Designing a minibinder against a DUF1801 domain-containing protein from Chitinophaga

Target sequence: MPGNINTPQAYIAQLEPARQVPFLRIWHILQQYIPKGFQEQLSYGMPGFVVPHTLYPAGYHADPKLPLPFASLAAQKNYISLYYMGFMDETVLEWFAQQWEQMTGKQPDIGKCCLRFKKTTPVPDALLAQLAAKLTPEQWIGVYEKGLGR

Starting binder sequence: GKSLVEIILEKYKPELNKFFKMFIGFMSEEDKIKEVMNMLSDYNFTDDQWDEVKKYVKEELKKYEQ

Modelled complex:
Amino acid sequence: MPGNINTPQAYIAQLEPARQVPFLRIWHILQQYIPKGFQEQLSYGMPGFVVPHTLYPAGYHADPKLPLPFASLAAQKNYISLYYMGFMDETVLEWFAQQWEQMTGKQPDIGKCCLRFKKTTPVPDALLAQLAAKLTPEQWIGVYEKGLGR
Amino acid sequence: GKSLVEIILEKYKPELNKFFKMFIGFMSEEDKIKEVMNMLSDYNFTDDQWDEVKKYVKEELKKYEQ
């Protein structure tokens, strides 16, 4: 990792000021509604929320020294990516896509674990708050282990 | 030398490798390709250049096979 970016706050501070505004809007919703038990930190170099090893000692299957990721927010060149691992649960993904379409009249720009926000994307703050609160650490661990075939 | 696509991919390689590591066992190959293409969207590549990007992503993902 670069030596100067060790926290979500440092990551955000490195963004151009105009890019900070739309990023912070989403980030603050996550901070407010992510359930207790998740830990705020950099995850793969992005501001994020993880399940600490104290709650899930096995860690992430891809690298057990790292805590299990849940959600991360990245400023890409032309959009913001929300990497929300809870979309591994197809029920959560279908619910979110249906709510987004009902609220906006359009499909979200969404993949299996990634939701993209461009300049013109209406951001449904209330829906994002519901998504952020959707899974507790215990519920996310269950979804994750089921996805691994455990 | 190297093609324009190769030069750009070498510049982003450390960041792309973090992304690939993060999503081992998650996201389909197609979704990972789409995300990389979105990361590079400002370069206005031709269809042939995008095919080169797709081939690169497919080759890199083999390094992380289950």

The site on this Chitinophaga DUF1801 protein centred on a hydrophobic patch around Y83 and M85, bordered by loops and by basic residues such as K77, K112 and R116. The 66-residue binder covered the patch with its first helix and the following loop, while its second helix reached R116. Every structure and outcome here was computed, and none was measured. Each round mutated the template, the best binder up to that point.

Round 1 changed F to W at position 19, in the first helix, and G to S at position 25, in the following loop. The variant was predicted to bind worse. It could not be placed reliably on the target. Tryptophan may have been too bulky where F19 met target Y83, or serine may have restricted the loop near target H61.

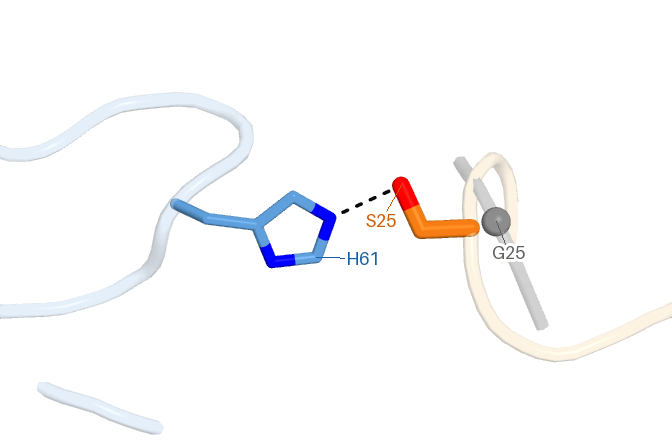
G to S at position 25 near target H61, with old side chains gray, new ones orange and target residues blue. The close-ups each come from a single predicted structure, whose polar contacts are dashed; the description keeps to bonds found in a majority of the models.

Round 2 changed M to L at position 22 and D to E at position 31, in the second helix. Predicted binding improved, and this became the template. L22 kept methionine's contact with target Y44 and backbone hydrogen bond to Y60, and traded M46 for P69, Y83 and M85. Branched leucine perhaps filled this hydrophobic pocket better, though the longer E31 also lay more fully against target K112.

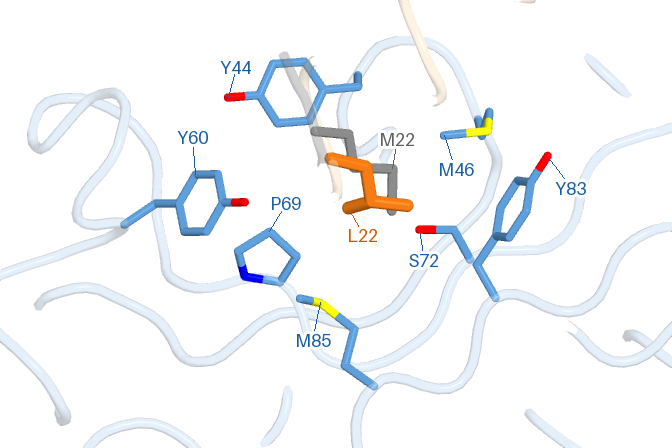
M to L at position 22 among target Y44, P69, Y83 and M85.

Round 3, with K to E at position 21 and N to R at position 38, was predicted to bind worse. In the second helix, R38 formed a salt bridge with target D109 but brought positive charge close to R116, which asparagine had simply rested against. That repulsion may have outweighed the gain. E21 also lost lysine's backbone hydrogen bond to target Y60.

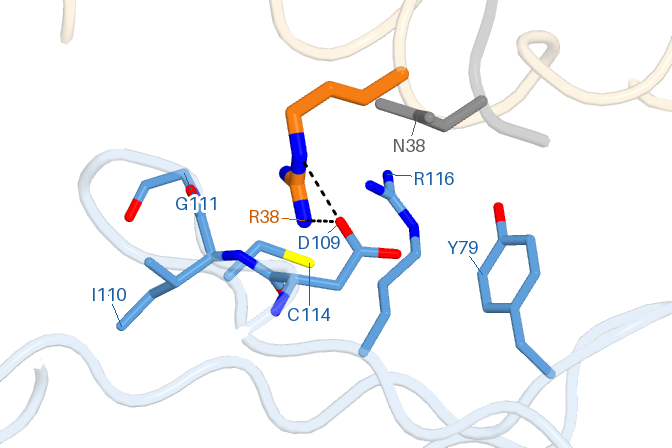
N to R at position 38 near target D109 and R116.

Round 4 changed D to E at position 42, in the loop after the second helix, and L to I at position 61, in the third. The pair was predicted to bind better and was carried forward. E42 kept the hydrogen bond to target N78 and added a salt bridge with K77, plausibly through its longer reach. Position 61 stayed off the interface, although an indirect contribution could not be excluded.

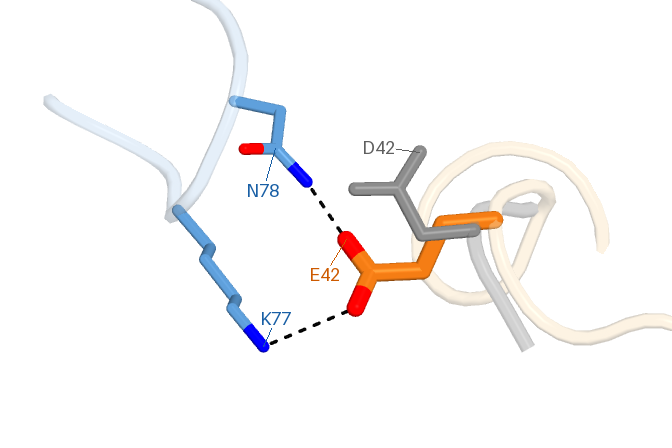
D to E at position 42 beside target K77 and N78.

Round 5 changed F to Y at both positions 23 and 26, and predicted binding was far worse. Both phenylalanines had lain on the hydrophobic patch. The tyrosines formed hydrogen bonds to the target backbone at C113 and Y144, respectively, but the binder shifted, and its residues 19 and 23 left target Y83. Accommodating the hydroxyls may have cost more than those bonds returned.

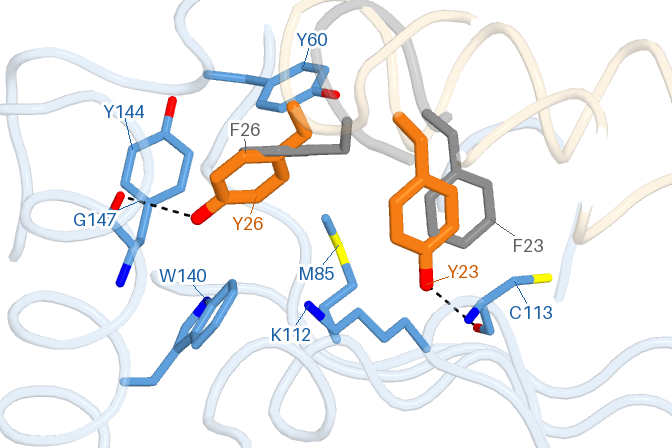
F to Y at positions 23 and 26 near target M85, C113 and Y144.

In round 6, K to R at position 11 and M to I at position 39 gave far worse predicted binding. R11, in the first helix, came near the like charge of target K77, where lysine had made no steady contact. I39, in the second helix, only grazed the target around Y79, much as methionine had. These small differences did not readily explain so large a drop.

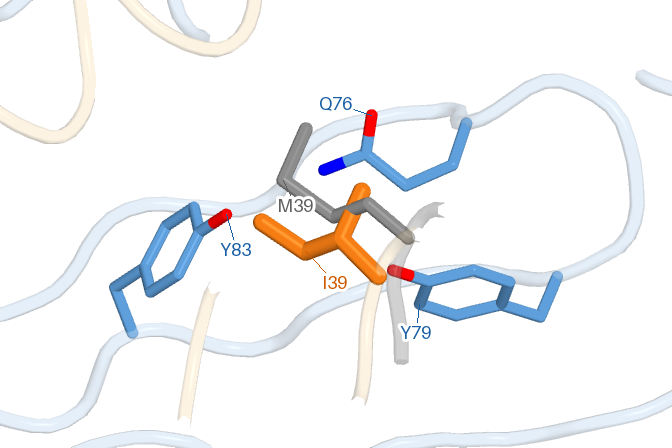
M to I at position 39 near target Q76, Y79 and Y83.

Round 7 changed K to S at position 18 and F to M at position 23, both in the first helix. This design was predicted to bind far better and became the template. S18 kept target G45 but released M46, which binder L22 now reached. M23 held target Y83 and M85 while giving up C113 and C114. A smaller residue and a more flexible one may have let the helix settle, but their shares could not be separated.

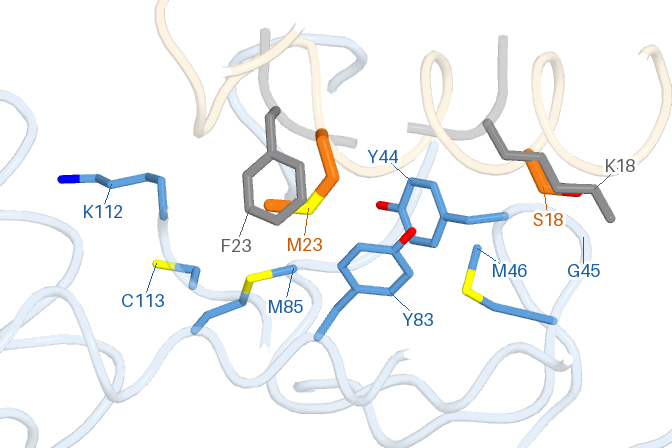
K to S at position 18 and F to M at position 23 near target G45, M46, Y83 and M85.

Round 8 changed F to R at position 19 and L to R at position 22. Binding was predicted to be far worse, and no dependable complex emerged. Both original residues had touched target Y83, with L22 enclosed in its pocket, so the likely cost was burying charge on a nonpolar surface.

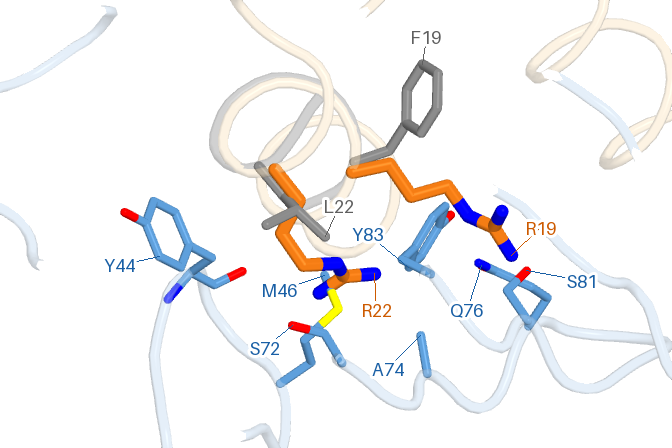
F to R at position 19 and L to R at position 22, laid onto the earlier pose near target Y44, M46 and Y83.

Round 9, F to I at position 19 with M to H at position 23, was predicted to bind far worse. Both residues still met target Y83, and H23 added C113, but binder G25 lost its backbone hydrogen bonds to target Y60 and H61. Histidine's polar ring may have suited the patch poorly, and isoleucine offered no flat face to Y83.

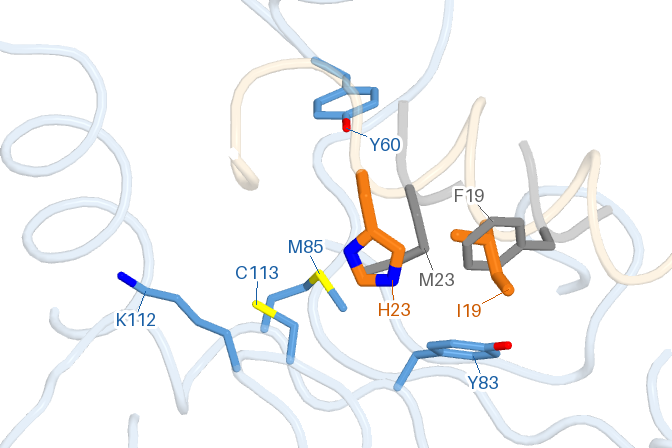
F to I at position 19 and M to H at position 23 near target Y83, M85 and C113.

Round 10 changed N to F at position 38 and M to D at position 39, leaving predicted binding far worse. F38 lay against target D109 and R116, where asparagine had made little contact. D39 kept a hydrogen bond to target Y79 and gained a salt bridge with R116. These apparent gains left the outcome unexplained.

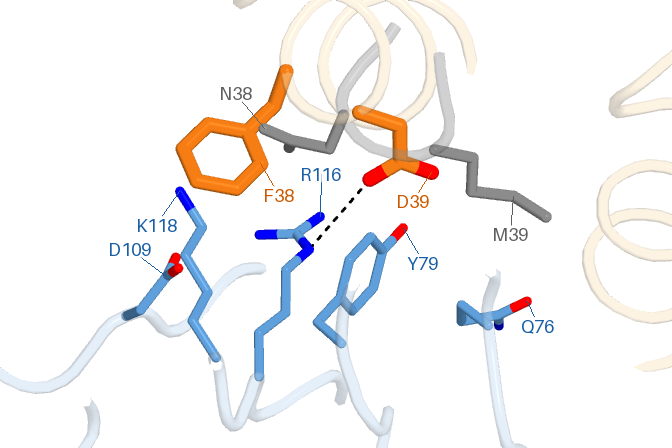
N to F at position 38 and M to D at position 39 near target Y79, D109 and R116.

With F to R at position 26 and E to Q at position 35, round 11 was predicted to bind far worse. Its placement on the target was uncertain. F26 had nestled among target Y60, P69, M85, M88, W140 and Y144, probably a hostile setting for a charge. Neutral glutamine, in the second helix, could not reproduce E35's salt bridge with target R116.

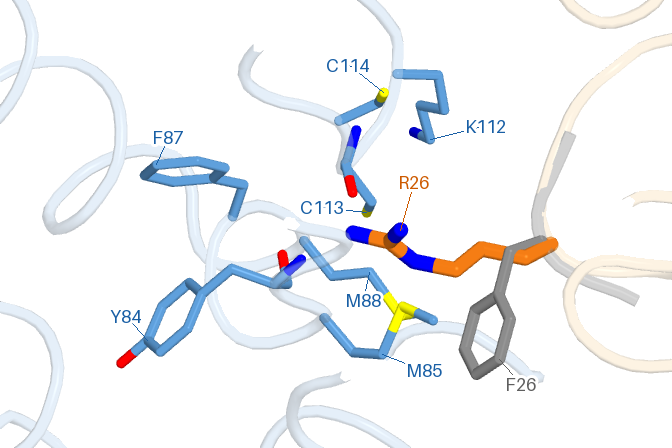
F to R at position 26, laid onto the earlier pose near target M85, M88 and C113.

Round 12 combined F to I at position 19 with E to R at position 42, and the prediction was for far worse binding. I19 lost target Y83, and R42 lost the hydrogen bond to N78. Neither found a steady replacement, perhaps because isoleucine had less reach and arginine was unwelcome near target K77.

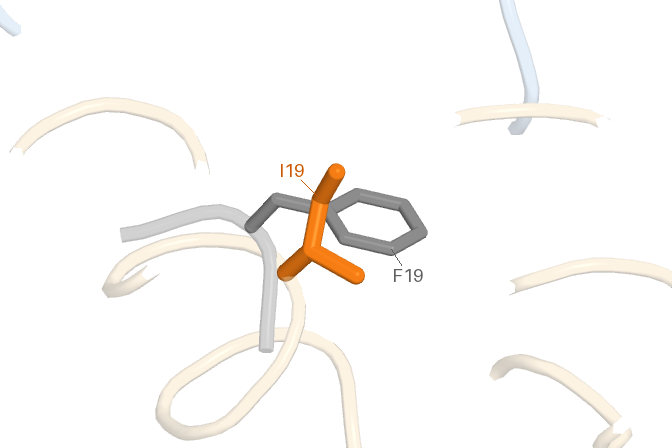
F to I at position 19, with the old binder laid onto the new pose and no target residue near enough to draw.

Round 13 changed K to R at position 11 and E to A at position 31. Predicted binding was far worse. K11 had rested against target K77 and E31 against K112, and both contacts became marginal. Alanine removed reach and a complementary charge, though arginine at position 11 had also accompanied the drop in round 6.

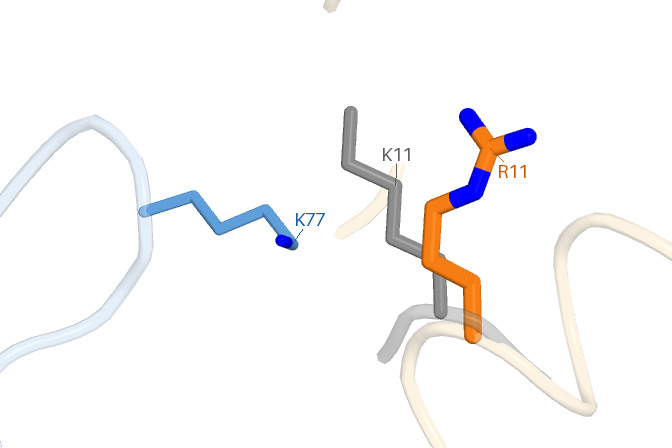
K to R at position 11 beside target K77.

Round 14, S to A at position 18 with E to R at position 42, was predicted to bind worse. A18 left target G45 and only brushed Y44 and M46. R42 touched target N78 without glutamate's hydrogen bond. The drop was milder than in round 12, which shared R42, suggesting that isoleucine at 19 cost more than alanine at 18.

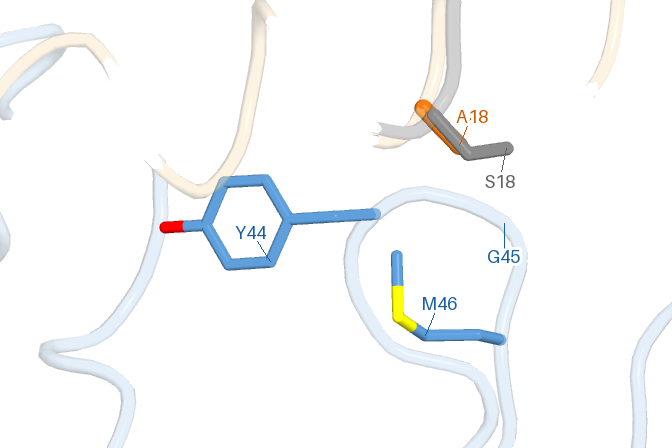
S to A at position 18 near target Y44, G45 and M46.

In round 15, K to V at position 21 and M to F at position 39 made predicted binding far worse. V21 kept target Y44 and gained a backbone hydrogen bond to Y60, while F39 added Q76. However, binder Y12 left target K77 and binder L22 left M46, hinting at a less favorable seating of the first helix.

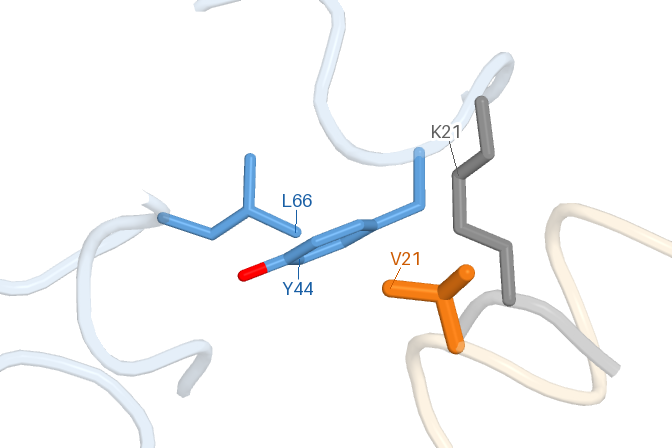
K to V at position 21 near target Y44 and L66.

Round 16 changed K to A at position 21 and F to V at position 26, with worse predicted binding. A21 still touched target Y44. V26 reached only target M85 and C113, losing phenylalanine's aromatic neighbours Y60, W140 and Y144. Valine was probably too small to fill that space.

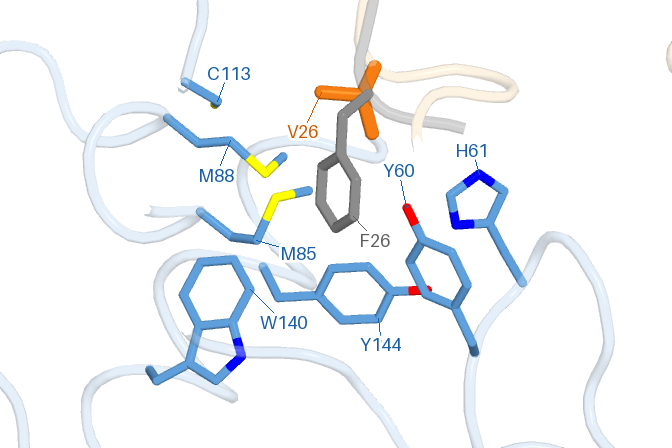
F to V at position 26 among target Y60, M85, W140 and Y144.

Round 17 changed E to I at position 15, in the first helix, and L to F at position 22. The result was predicted to bind far worse. I15 gave up the salt bridge with target K77, although binder E42 formed one instead. F22 kept leucine's contacts and added target S72, possibly overfilling the pocket.

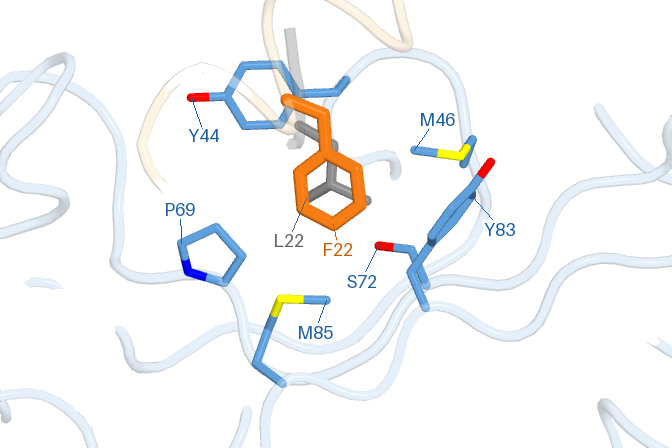
L to F at position 22 among target Y44, S72, Y83 and M85.

Round 18, L to A at position 22 with E to D at position 35, was predicted to bind far worse. Of leucine's partners, A22 retained only target Y83, presumably leaving a cavity. D35 kept its charge but lost the salt bridge to target R116, apparently being too short.

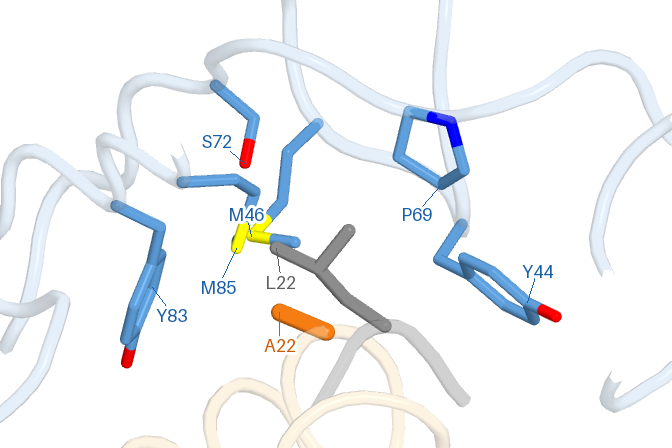
L to A at position 22 among target Y44, M46, P69 and Y83.

Round 19 changed L to F at position 22 and F to Y at position 26, and binding was predicted to be far worse. Both kept the earlier contacts, with F22 adding target S72 and Y26 a hydrogen bond to the backbone of P69. Crowding or a buried hydroxyl may have been responsible, but the contacts alone did not show why.

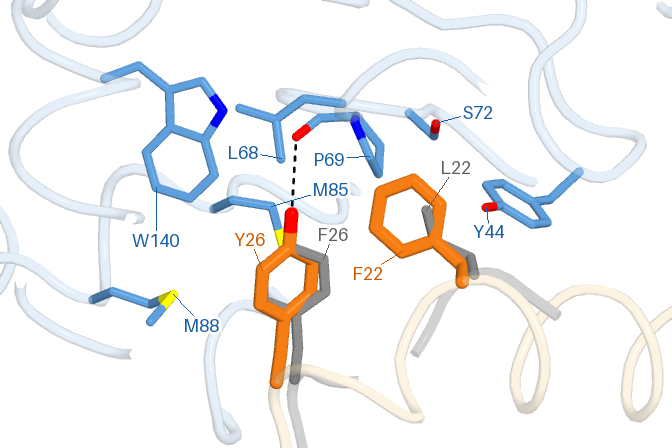
L to F at position 22 and F to Y at position 26 near target P69, S72, M85 and W140.

The best design came from round 7 and was predicted to bind far better than the start, with a confidently modelled interface. It carried S18, L22, M23, E31, E42 and I61.

Final binder sequence: GKSLVEIILEKYKPELNSFFKLMIGFMSEEEKIKEVMNMLSEYNFTDDQWDEVKKYVKEEIKKYEQ

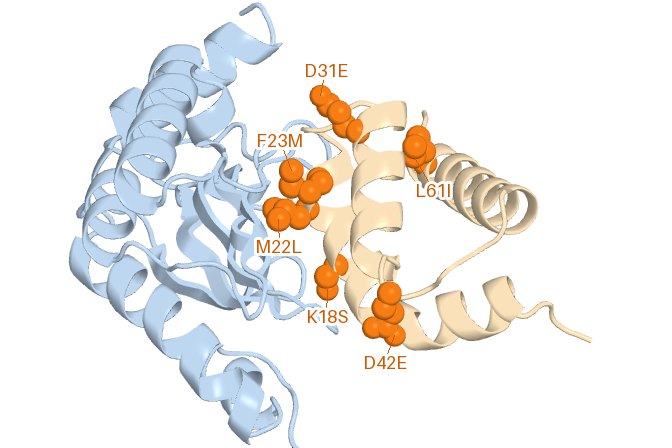
The final complex, with the target pale blue, the binder pale orange and side chains that differ from the start as orange spheres.

Mutations always came in pairs, so preferences at single positions remain inferences. The predictions favor a closely fitted hydrophobic core on the binder: phenylalanine at 19 against target Y83, leucine at 22 between Y44, M46 and M85, methionine at 23 over Y83 and M85, and phenylalanine at 26 beside W140 and Y144. Nearby, they favor small serine at 18 and glycine at 25. At the rim, they favor glutamates at 15, 31, 35 and 42, facing target K77, K112, R116 and N78, respectively.

The predictions argue against charged or polar groups in the core, resizing residue 22 or 26, replacing M39, and putting arginine near the target's basic residues. Added hydrogen bonds or salt bridges were not enough by themselves to improve predicted binding.